Side-chain changes in a nanobody against the C-terminal domain of Cactin

The nanobody covers a surface of strands and adjoining loops on the C-terminal domain of a eukaryotic splicing factor Cactin protein, where aromatic and aliphatic side chains lie among polar and charged ones. Nothing here is measured in a laboratory: the structures and the effect of every change are computed predictions.

Target sequence: MGELEKEEEMIKGESKKGMGENEEKFNEEVNLDKKYAWNNKYKPRKPKYFNRVHTGYEWNKYNQTHYDHDNPPPKTVQGYKFNIFYPDLIDKSKAPGFKIQKTDNPDVCILRFVAGPPYEDIAFKIVNREWEHSHKKGFKCTFERGIFHLWVNFKRMRYRR

Starting nanobody sequence: QVQLVESGGGLVQAGGSLRLSCAASGFTFYILLRAWFRRAPGKEREFVAAILLLDGETFYTDSVKGRFTISRDHAKNTVSLQMNSLRPEDTAVYYCAARTMWMPSTKPEEYEYWGQGTRVTVSA

Co-folded model of the target and the binder:
């Protein structure tokens, strides 16, 4: 089975899970110019992915006072589900990792995934807000059957009253 | 800019306990892993323990499993190392380290930020 066929099957499998309410595909990928130390041994290639972003209205006490269904508050990004496909990762003994990098815009950061050969790093431009850490609040970070899952929800904004 | 400051080192008798703390200052949202290393006289730094900051998963070198516990306090932006049943071979300078990568490592060169170290001496 070829590399493209495996990845296409992974994309099909992930897409069959459907799209939740207020979810859409997320593909705000950033170009990376890095060369890899292992270029001579393995031809680098970009992993495929099927990512989702979810948005919605925050109906906190303030917004309940100032808005209603006919005049809703602005939508905000509430979180992301990253699913990055690494079916041919050479070293499967370690899960892929990631890092979060600053940008000149304080509202945006770069989420960069790092797995190792033969896969290039892949990065996305995301909203720069703190993440919920609890699995009960939707955090997931697992590597299963060649798919790296990083699912995050943002912490709710605190306000008084 | 991230700064790490260790505290809690000292002299303790074998069998005793000691708690090390590492406070982080600066913008630490991008720090995803904190770790402790130690360096005994005449030896290289060796990995002791690490904690992944988002979900709290912990990792330990074999010689300290069951005796040392790494923990985190998000509110104080601190990571602690509780050291119980101390042995003379635990004598070392203990270093706090931090990494912006969600991936534990036993290699000191893969850590971007380091504290100055705190000395732990375990007497027989």
């Amino acid at each position: 089975m070829g590399e493209l066929e495996k990845e296409e099957e992974m994309i099909k499998g992930e897409s069959k899970k459907g799209m939740g309410e207020n979810e859409e595909k997320f593909n705000e990928e950033v170009n990376l110019d890095k060369k890899y130390a292992w270029n001579n041994k393995y031809k680098p290639r970009k992993p495929k992915y099927f990512n989702r972003v979810h948005t919605g209205y925050e109906w906190n006490k303030y917004n309940q006072t100032h808005y209603d269904h006919d005049n809703p508050p602005p939508k905000t990004v509430q979180g992301y589900k990253f699913n990055i496909f690494y079916p041919d990762l050479i070293d499967k003994s370690k899960a892929p990792g990631f890092k979060i990098q600053k940008t000149d815009n304080p509202d945006v950061c770069i989420l960069r995934f790092v797995a190792g050969p033969p896969y290039e790093d892949i990065a996305f431009k995301i909203v720069n807000r703190e993440w919920e850490h609890s699995h009960k609040k939707g955090f997931k970070c697992t590597f299963e059957r060649g798919i790296f899952h990083l699912w995050v929800n943002f912490k709710r904004m605190r306000y008084r009253r | 800019q991230v700064q790490l400051v260790e505290s809690g080192g000292g002299l303790v008798q074998a069998g005793g306990s000691l708690r090390l703390s590492c406070a982080a200052s600066g913008f630490t949202f991008y720090i995803l892993l904190r770790a402790w290393f130690r360096r005994a006289p005449g030896k290289e730094r060796e990995f002791v323990a690490a904690i992944l900051l988002l979900d709290g998963e912990t990792f330990y070198t074999d010689s300290v499993k069951g005796r040392f516990t790494i923990s985190r306090d998000h509110a104080k932006n601190t990571v602690s190392l509780q050291m119980n049943s101390l042995r003379p071979e635990d004598t070392a300078v203990y270093y706090c380290a931090a990494r912006t990568m969600w991936m534990p490592s036993t290699k000191p060169e893969e850590y971007e930020y380091w504290g100055q170290g705190t000395r732990v001496t375990v007497s027989a």

Numbering runs sequentially along each chain rather than by an antibody scheme. Initially, the binder's CDR1 lies against target Phe98, Ile100, Lys102 and Glu130, and CDR2 against target Trp131, His133 and Phe139. CDR3 covers target Phe98, Lys99, Val114, Phe139 and Cys141. Each mutant is built from, and compared with, the best design so far, called the incumbent.

Changing leucine 52 to glycine in CDR2, with tryptophan 102 to phenylalanine and methionine 103 to valine in CDR3, is predicted to hurt binding severely. Beforehand, binder Trp102 forms a backbone hydrogen bond with target Phe98 and rests against Phe98, Phe139 and Cys141. Binder Met103 only grazes the target, and Leu52 makes no consistent contact. The mutant cannot be placed reliably, and no single change can be blamed. The starting design is kept.

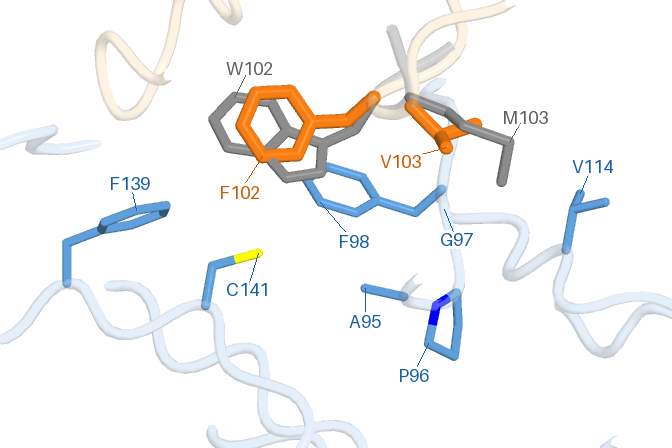
Tryptophan 102 to phenylalanine and methionine 103 to valine near target Pro96, Phe98 and Phe139, with old side chains gray, new ones orange and target residues blue. These views use one predicted model apiece and draw its polar contacts as dashes; some don't hold up in repeat predictions, and the text doesn't count them.

With tryptophan 102 to tyrosine, the binder's modelled hold on the target tightens. The smaller ring gives up target Phe139 but still meets Phe98 and Cys141, and the backbone bond survives. Binder Met103 settles onto target Pro96 and Gly97, while binder Phe29 leaves target Ile100. Tyrosine may let CDR3 seat more closely. This mutant becomes the incumbent.

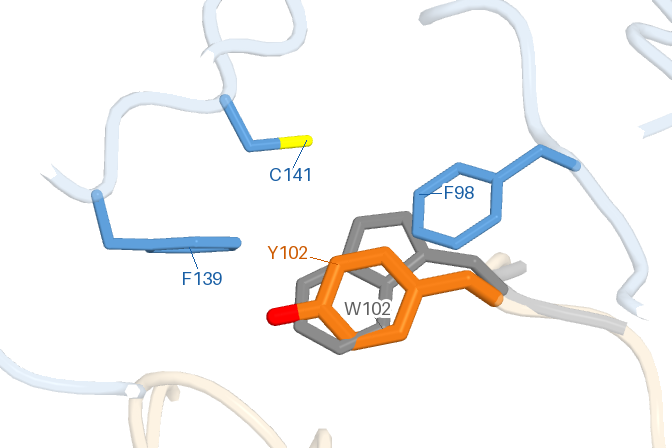
Tryptophan 102 to tyrosine, with target Phe98, Phe139 and Cys141.

Engineered into the incumbent, phenylalanine 29 to arginine in CDR1 tightens predicted binding. The phenyl ring only brushes the target's Asn128, Arg129 and Glu130, whereas arginine forms hydrogen bonds with Asn128 and the Arg129 backbone. A long hydrogen-bond donor seems to suit this polar loop. Although the binder's framework His74 stops packing against target His133, the change is carried forward.

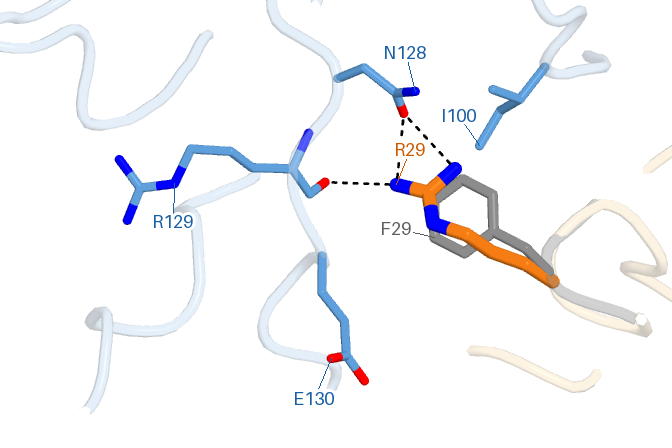
Phenylalanine 29 to arginine, with target Asn128, Arg129 and Glu130.

The likely effect of tyrosine 30 to isoleucine in CDR1, with methionine 101 to phenylalanine and tyrosine 102 to valine in CDR3, is that computed binding gets much weaker. In the incumbent, binder Tyr30 covers target Ile100 and Lys102, binder Met101 spans target Gly97 to Lys99 and Val114, and binder Tyr102 pairs with target Phe98. No dependable arrangement emerges for the mutant, which is dropped. Removing two rings and adding another may spoil the fit along the strand.

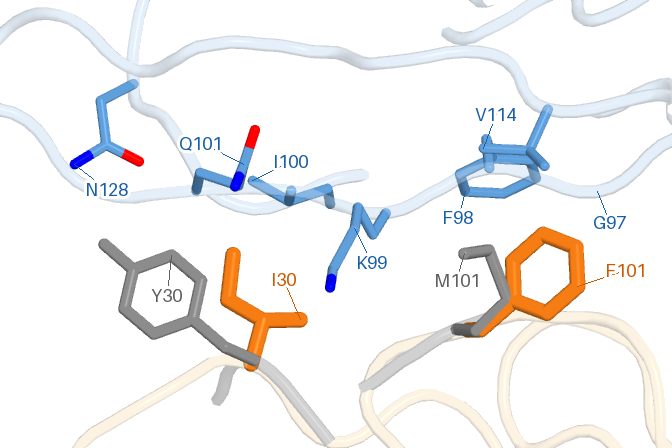
Methionine 101 to phenylalanine and tyrosine 30 to isoleucine, laid onto the earlier pose beside target Gly97 to Gln101, Val114 and Asn128.

For threonine 100 to glutamate in CDR3, the computed call is better. Both side chains only skim target Phe98 and Lys99, so the contacts do not explain the gain, though attraction between the new carboxylate and Lys99 is plausible. Glu100 joins Arg29 and Tyr102 in the incumbent.

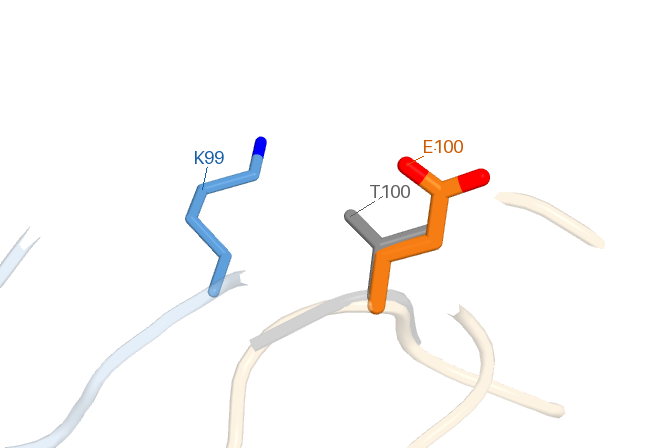
Threonine 100 to glutamate, with target Lys99.

Changing leucine 32 to tyrosine in CDR1, methionine 101 to glutamate and tyrosine 102 to tryptophan is expected to hurt binding badly. Binder Leu32 rests on target Phe98 and Ile100 beforehand, and the mutant has no convincing placement. Tryptophan fits at 102 in the starting design, so crowding at 32 or a charge near target Val114 may add to the damage, but neither is isolated. The incumbent stands.

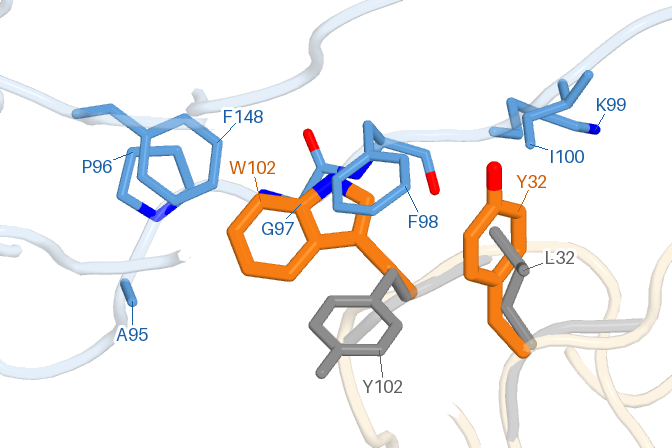
Tyrosine 102 to tryptophan and leucine 32 to tyrosine, laid onto the earlier pose beside target Ala95 to Ile100.

With leucine 54 to glycine in CDR2, the binder's predicted hold loosens sharply. Leucine nestles among target Phe98, Trp131, His133 and Phe139, and without it the complex is no longer modelled with confidence. Its nonpolar bulk probably anchors CDR2 in this aromatic cluster, though glycine may also make the loop more mobile. Leucine is retained.

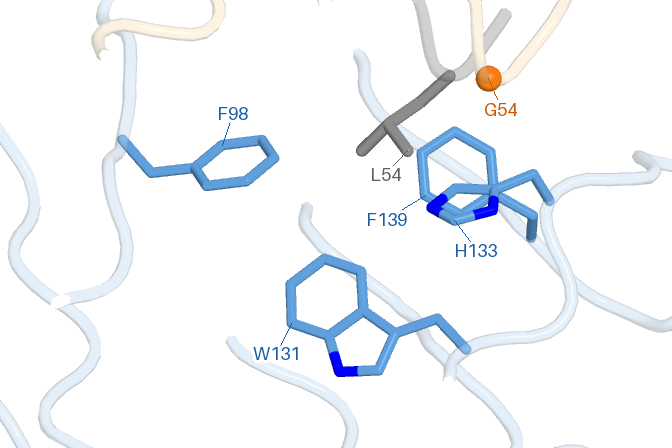
Leucine 54 to glycine, with target Phe98, Trp131, His133 and Phe139.

Introduced into the incumbent, arginine 29 to leucine greatly loosens modelled binding. The hydrogen bonds to target Asn128 and Arg129 disappear, and leucine scarcely reaches Asn128 and Glu130. Binder Leu32 also loses its packing against target Phe98 and Ile100. Like phenylalanine before it, leucine appears to offer this polar loop little, and arginine stays.

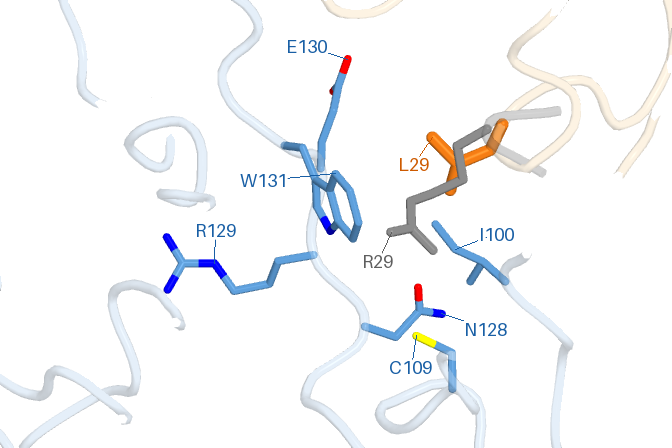
Arginine 29 to leucine, with target Ile100 and Asn128 to Trp131.

The expected effect of glutamate 100 to leucine is that binding gets weaker. Leucine remains at the fringe of target Phe98, Lys99 and Ile100, and the decline comes despite extra contacts from binder Arg29 to target Asn128 and Arg129. Glutamate thus outperforms two uncharged residues, consistent with an electrostatic role, and is kept.

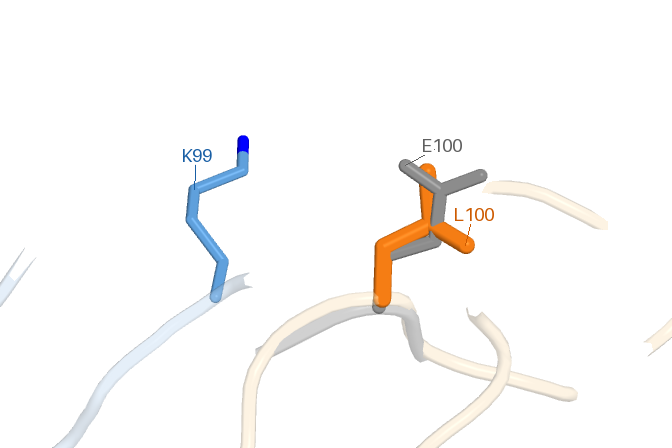
Glutamate 100 to leucine, with target Lys99.

For tyrosine 102 to valine alone, the prediction is far worse. Tyrosine bonds to the backbone of target Phe98 and lies against Phe98 and Cys141, while the valine mutant has no trustworthy position on the target. Valine has the same backbone bonding groups, which suggests that the ring is needed to seat them. Tyrosine remains.

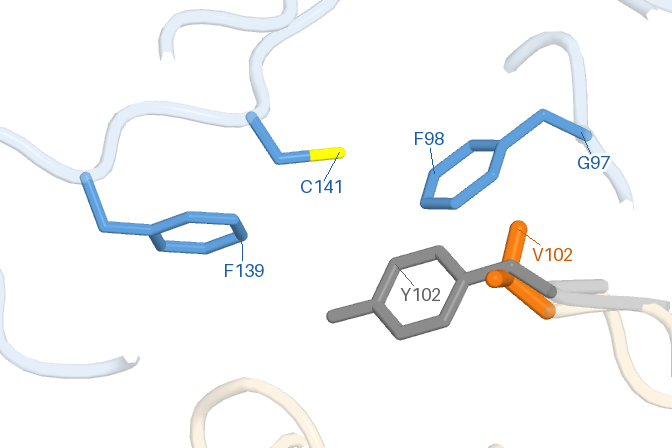
Tyrosine 102 to valine, laid onto the earlier pose beside target Phe98, Phe139 and Cys141.

Changing aspartate 55 to glycine in CDR2, methionine 101 to leucine and methionine 103 to arginine is predicted to help binding. Binder position 55 trades packing against target Phe139 for a backbone-to-backbone hydrogen bond with His133, perhaps allowed by glycine's flexibility. Binder Leu101 keeps methionine's partners, and Arg103 exchanges packing at target Pro96 and Gly97 for a hydrogen bond to the Ala115 backbone. Packing is lost between binder Leu32 and target Phe98 and Ile100, and between binder Tyr102 and target Cys141. The credit cannot be divided, and all three changes enter the incumbent.

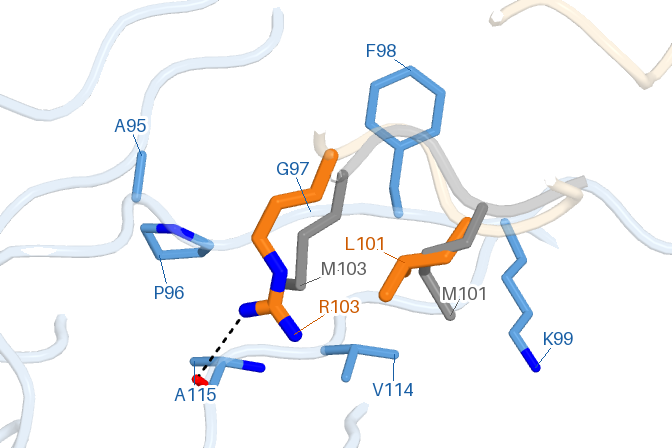
Methionine 101 to leucine and methionine 103 to arginine, with target Pro96 to Lys99, Val114 and Ala115.

With leucine 54 to tryptophan, the computed hold on the target loosens. The indole keeps target Trp131, His133 and Phe139, reaches Phe98 and Ile100, and adds a hydrogen bond to His133, while binder Tyr30 leaves target Gln101. The richer contacts do not account for the decline, but the large ring may strain the fit. Leucine stays.

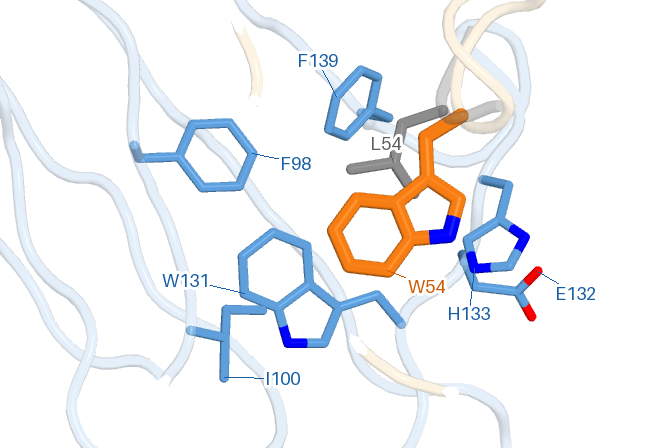
Leucine 54 to tryptophan, with target Phe98, Ile100, Trp131, His133 and Phe139.

Built into the incumbent's CDR3, leucine 101 to valine, tyrosine 102 to phenylalanine and lysine 107 to proline greatly loosen predicted binding. The shorter valine loses target Phe98 and Val114, phenylalanine keeps the backbone bond, and binder position 107 has no lasting contact either way. The nanobody shifts, gaining CDR1 contacts with target Phe98 and Ile100 as binder Leu54 loses target His133 and Phe139. Reduced reach at 101 or a loop reshaped by proline could be responsible, and phenylalanine cannot be cleared. None is kept.

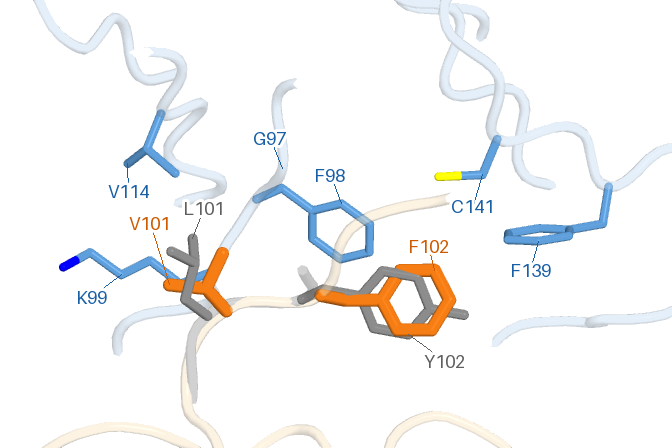
Leucine 101 to valine and tyrosine 102 to phenylalanine, with target Phe98, Lys99, Val114 and Cys141.

The likely effect of leucine 53 to valine in CDR2 is that modelled binding gets neither stronger nor weaker. Either residue only brushes target His133, which may explain the tolerance. Binder Leu32 and Tyr102 regain their earlier packing, while binder Tyr30 loses its hydrogen bond to target Asn128. The incumbent is unchanged.

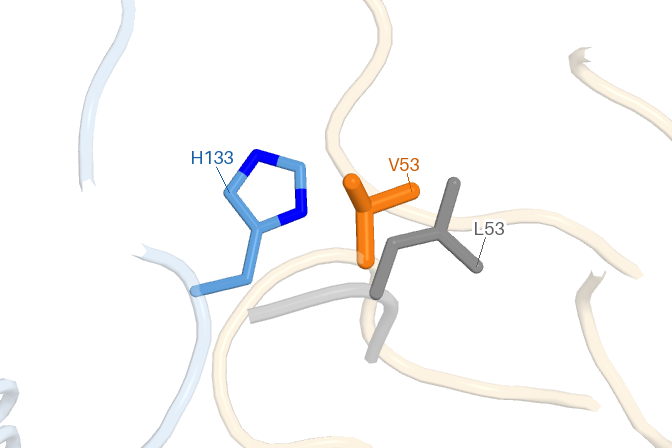
Leucine 53 to valine, with target His133.

For tyrosine 30 to phenylalanine, the computed call is no real difference. Removing the hydroxyl costs the hydrogen bond to target Asn128, but the ring still covers Ile100, Gln101 and Lys102 and now reaches Cys109. Binder Phe27 and Arg29 also gain contacts, so the lost bond is apparently dispensable or compensated. Tyrosine is retained.

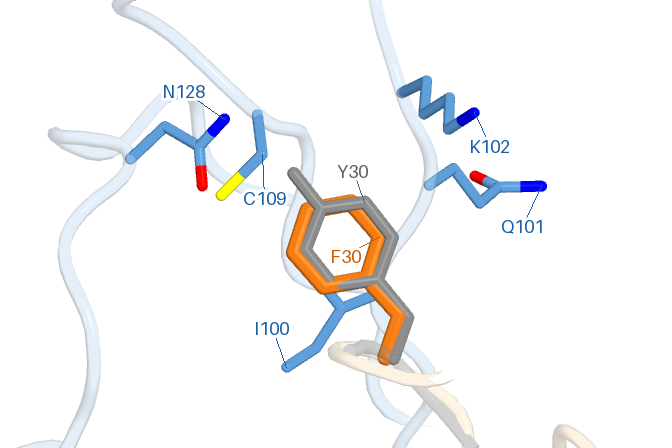
Tyrosine 30 to phenylalanine, with target Ile100 to Lys102, Cys109 and Asn128.

Changing arginine 29 to histidine, glycine 55 to glutamine and arginine 103 to leucine is predicted to hurt binding. Binder position 29, by now resting against target Arg129, moves to Glu130. Glutamine and leucine forfeit the hydrogen bonds to the backbones of target His133 and Ala115 and make only glancing contacts. Those losses plausibly contribute, although the changes are not separated, and the mutant is set aside.

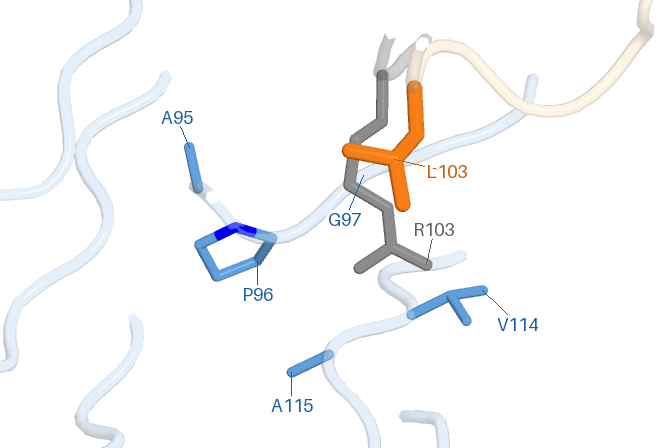
Arginine 103 to leucine, with target Ala95, Gly97 and Ala115.

The best design overall carries phenylalanine 29 to arginine, aspartate 55 to glycine, threonine 100 to glutamate, methionine 101 to leucine, tryptophan 102 to tyrosine and methionine 103 to arginine. It is predicted to bind far better than the start, through a confidently modelled interface that also includes a hydrogen bond from its framework Arg72 to target His133.

Final nanobody sequence: QVQLVESGGGLVQAGGSLRLSCAASGFTRYILLRAWFRRAPGKEREFVAAILLLGGETFYTDSVKGRFTISRDHAKNTVSLQMNSLRPEDTAVYYCAARELYRPSTKPEEYEYWGQGTRVTVSA

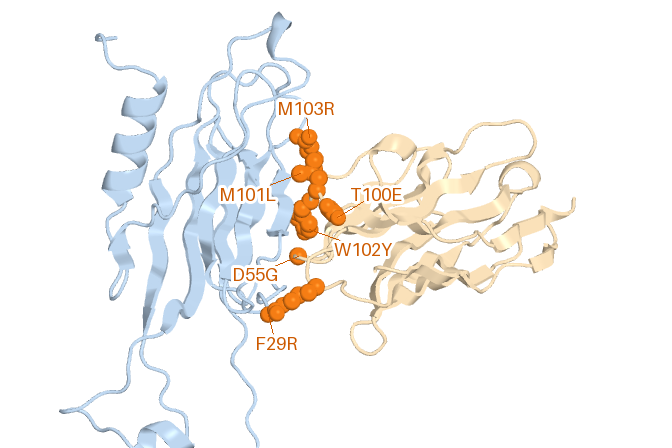
The whole final complex, with the target pale blue, the binder pale orange and side chains that differ from the start as orange spheres.

Against this target, the predictions favor a binder that covers both the strand around Phe98 and the aromatic cluster of Trp131, His133 and Phe139. On the binder, that means tyrosine at 102 with its backbone paired to the strand, leucine or methionine at 101, tyrosine or phenylalanine at 30, and leucine at 54. Around this core they favor arginine at 29 facing the polar loop, glutamate at 100 near target Lys99 and, on evidence from combined changes only, glycine at 55 and arginine at 103 bonding to the target backbone. They disfavor valine at 102, glycine or tryptophan at 54, and nonpolar replacements at 29 or 100, and they do not reliably reward added contacts.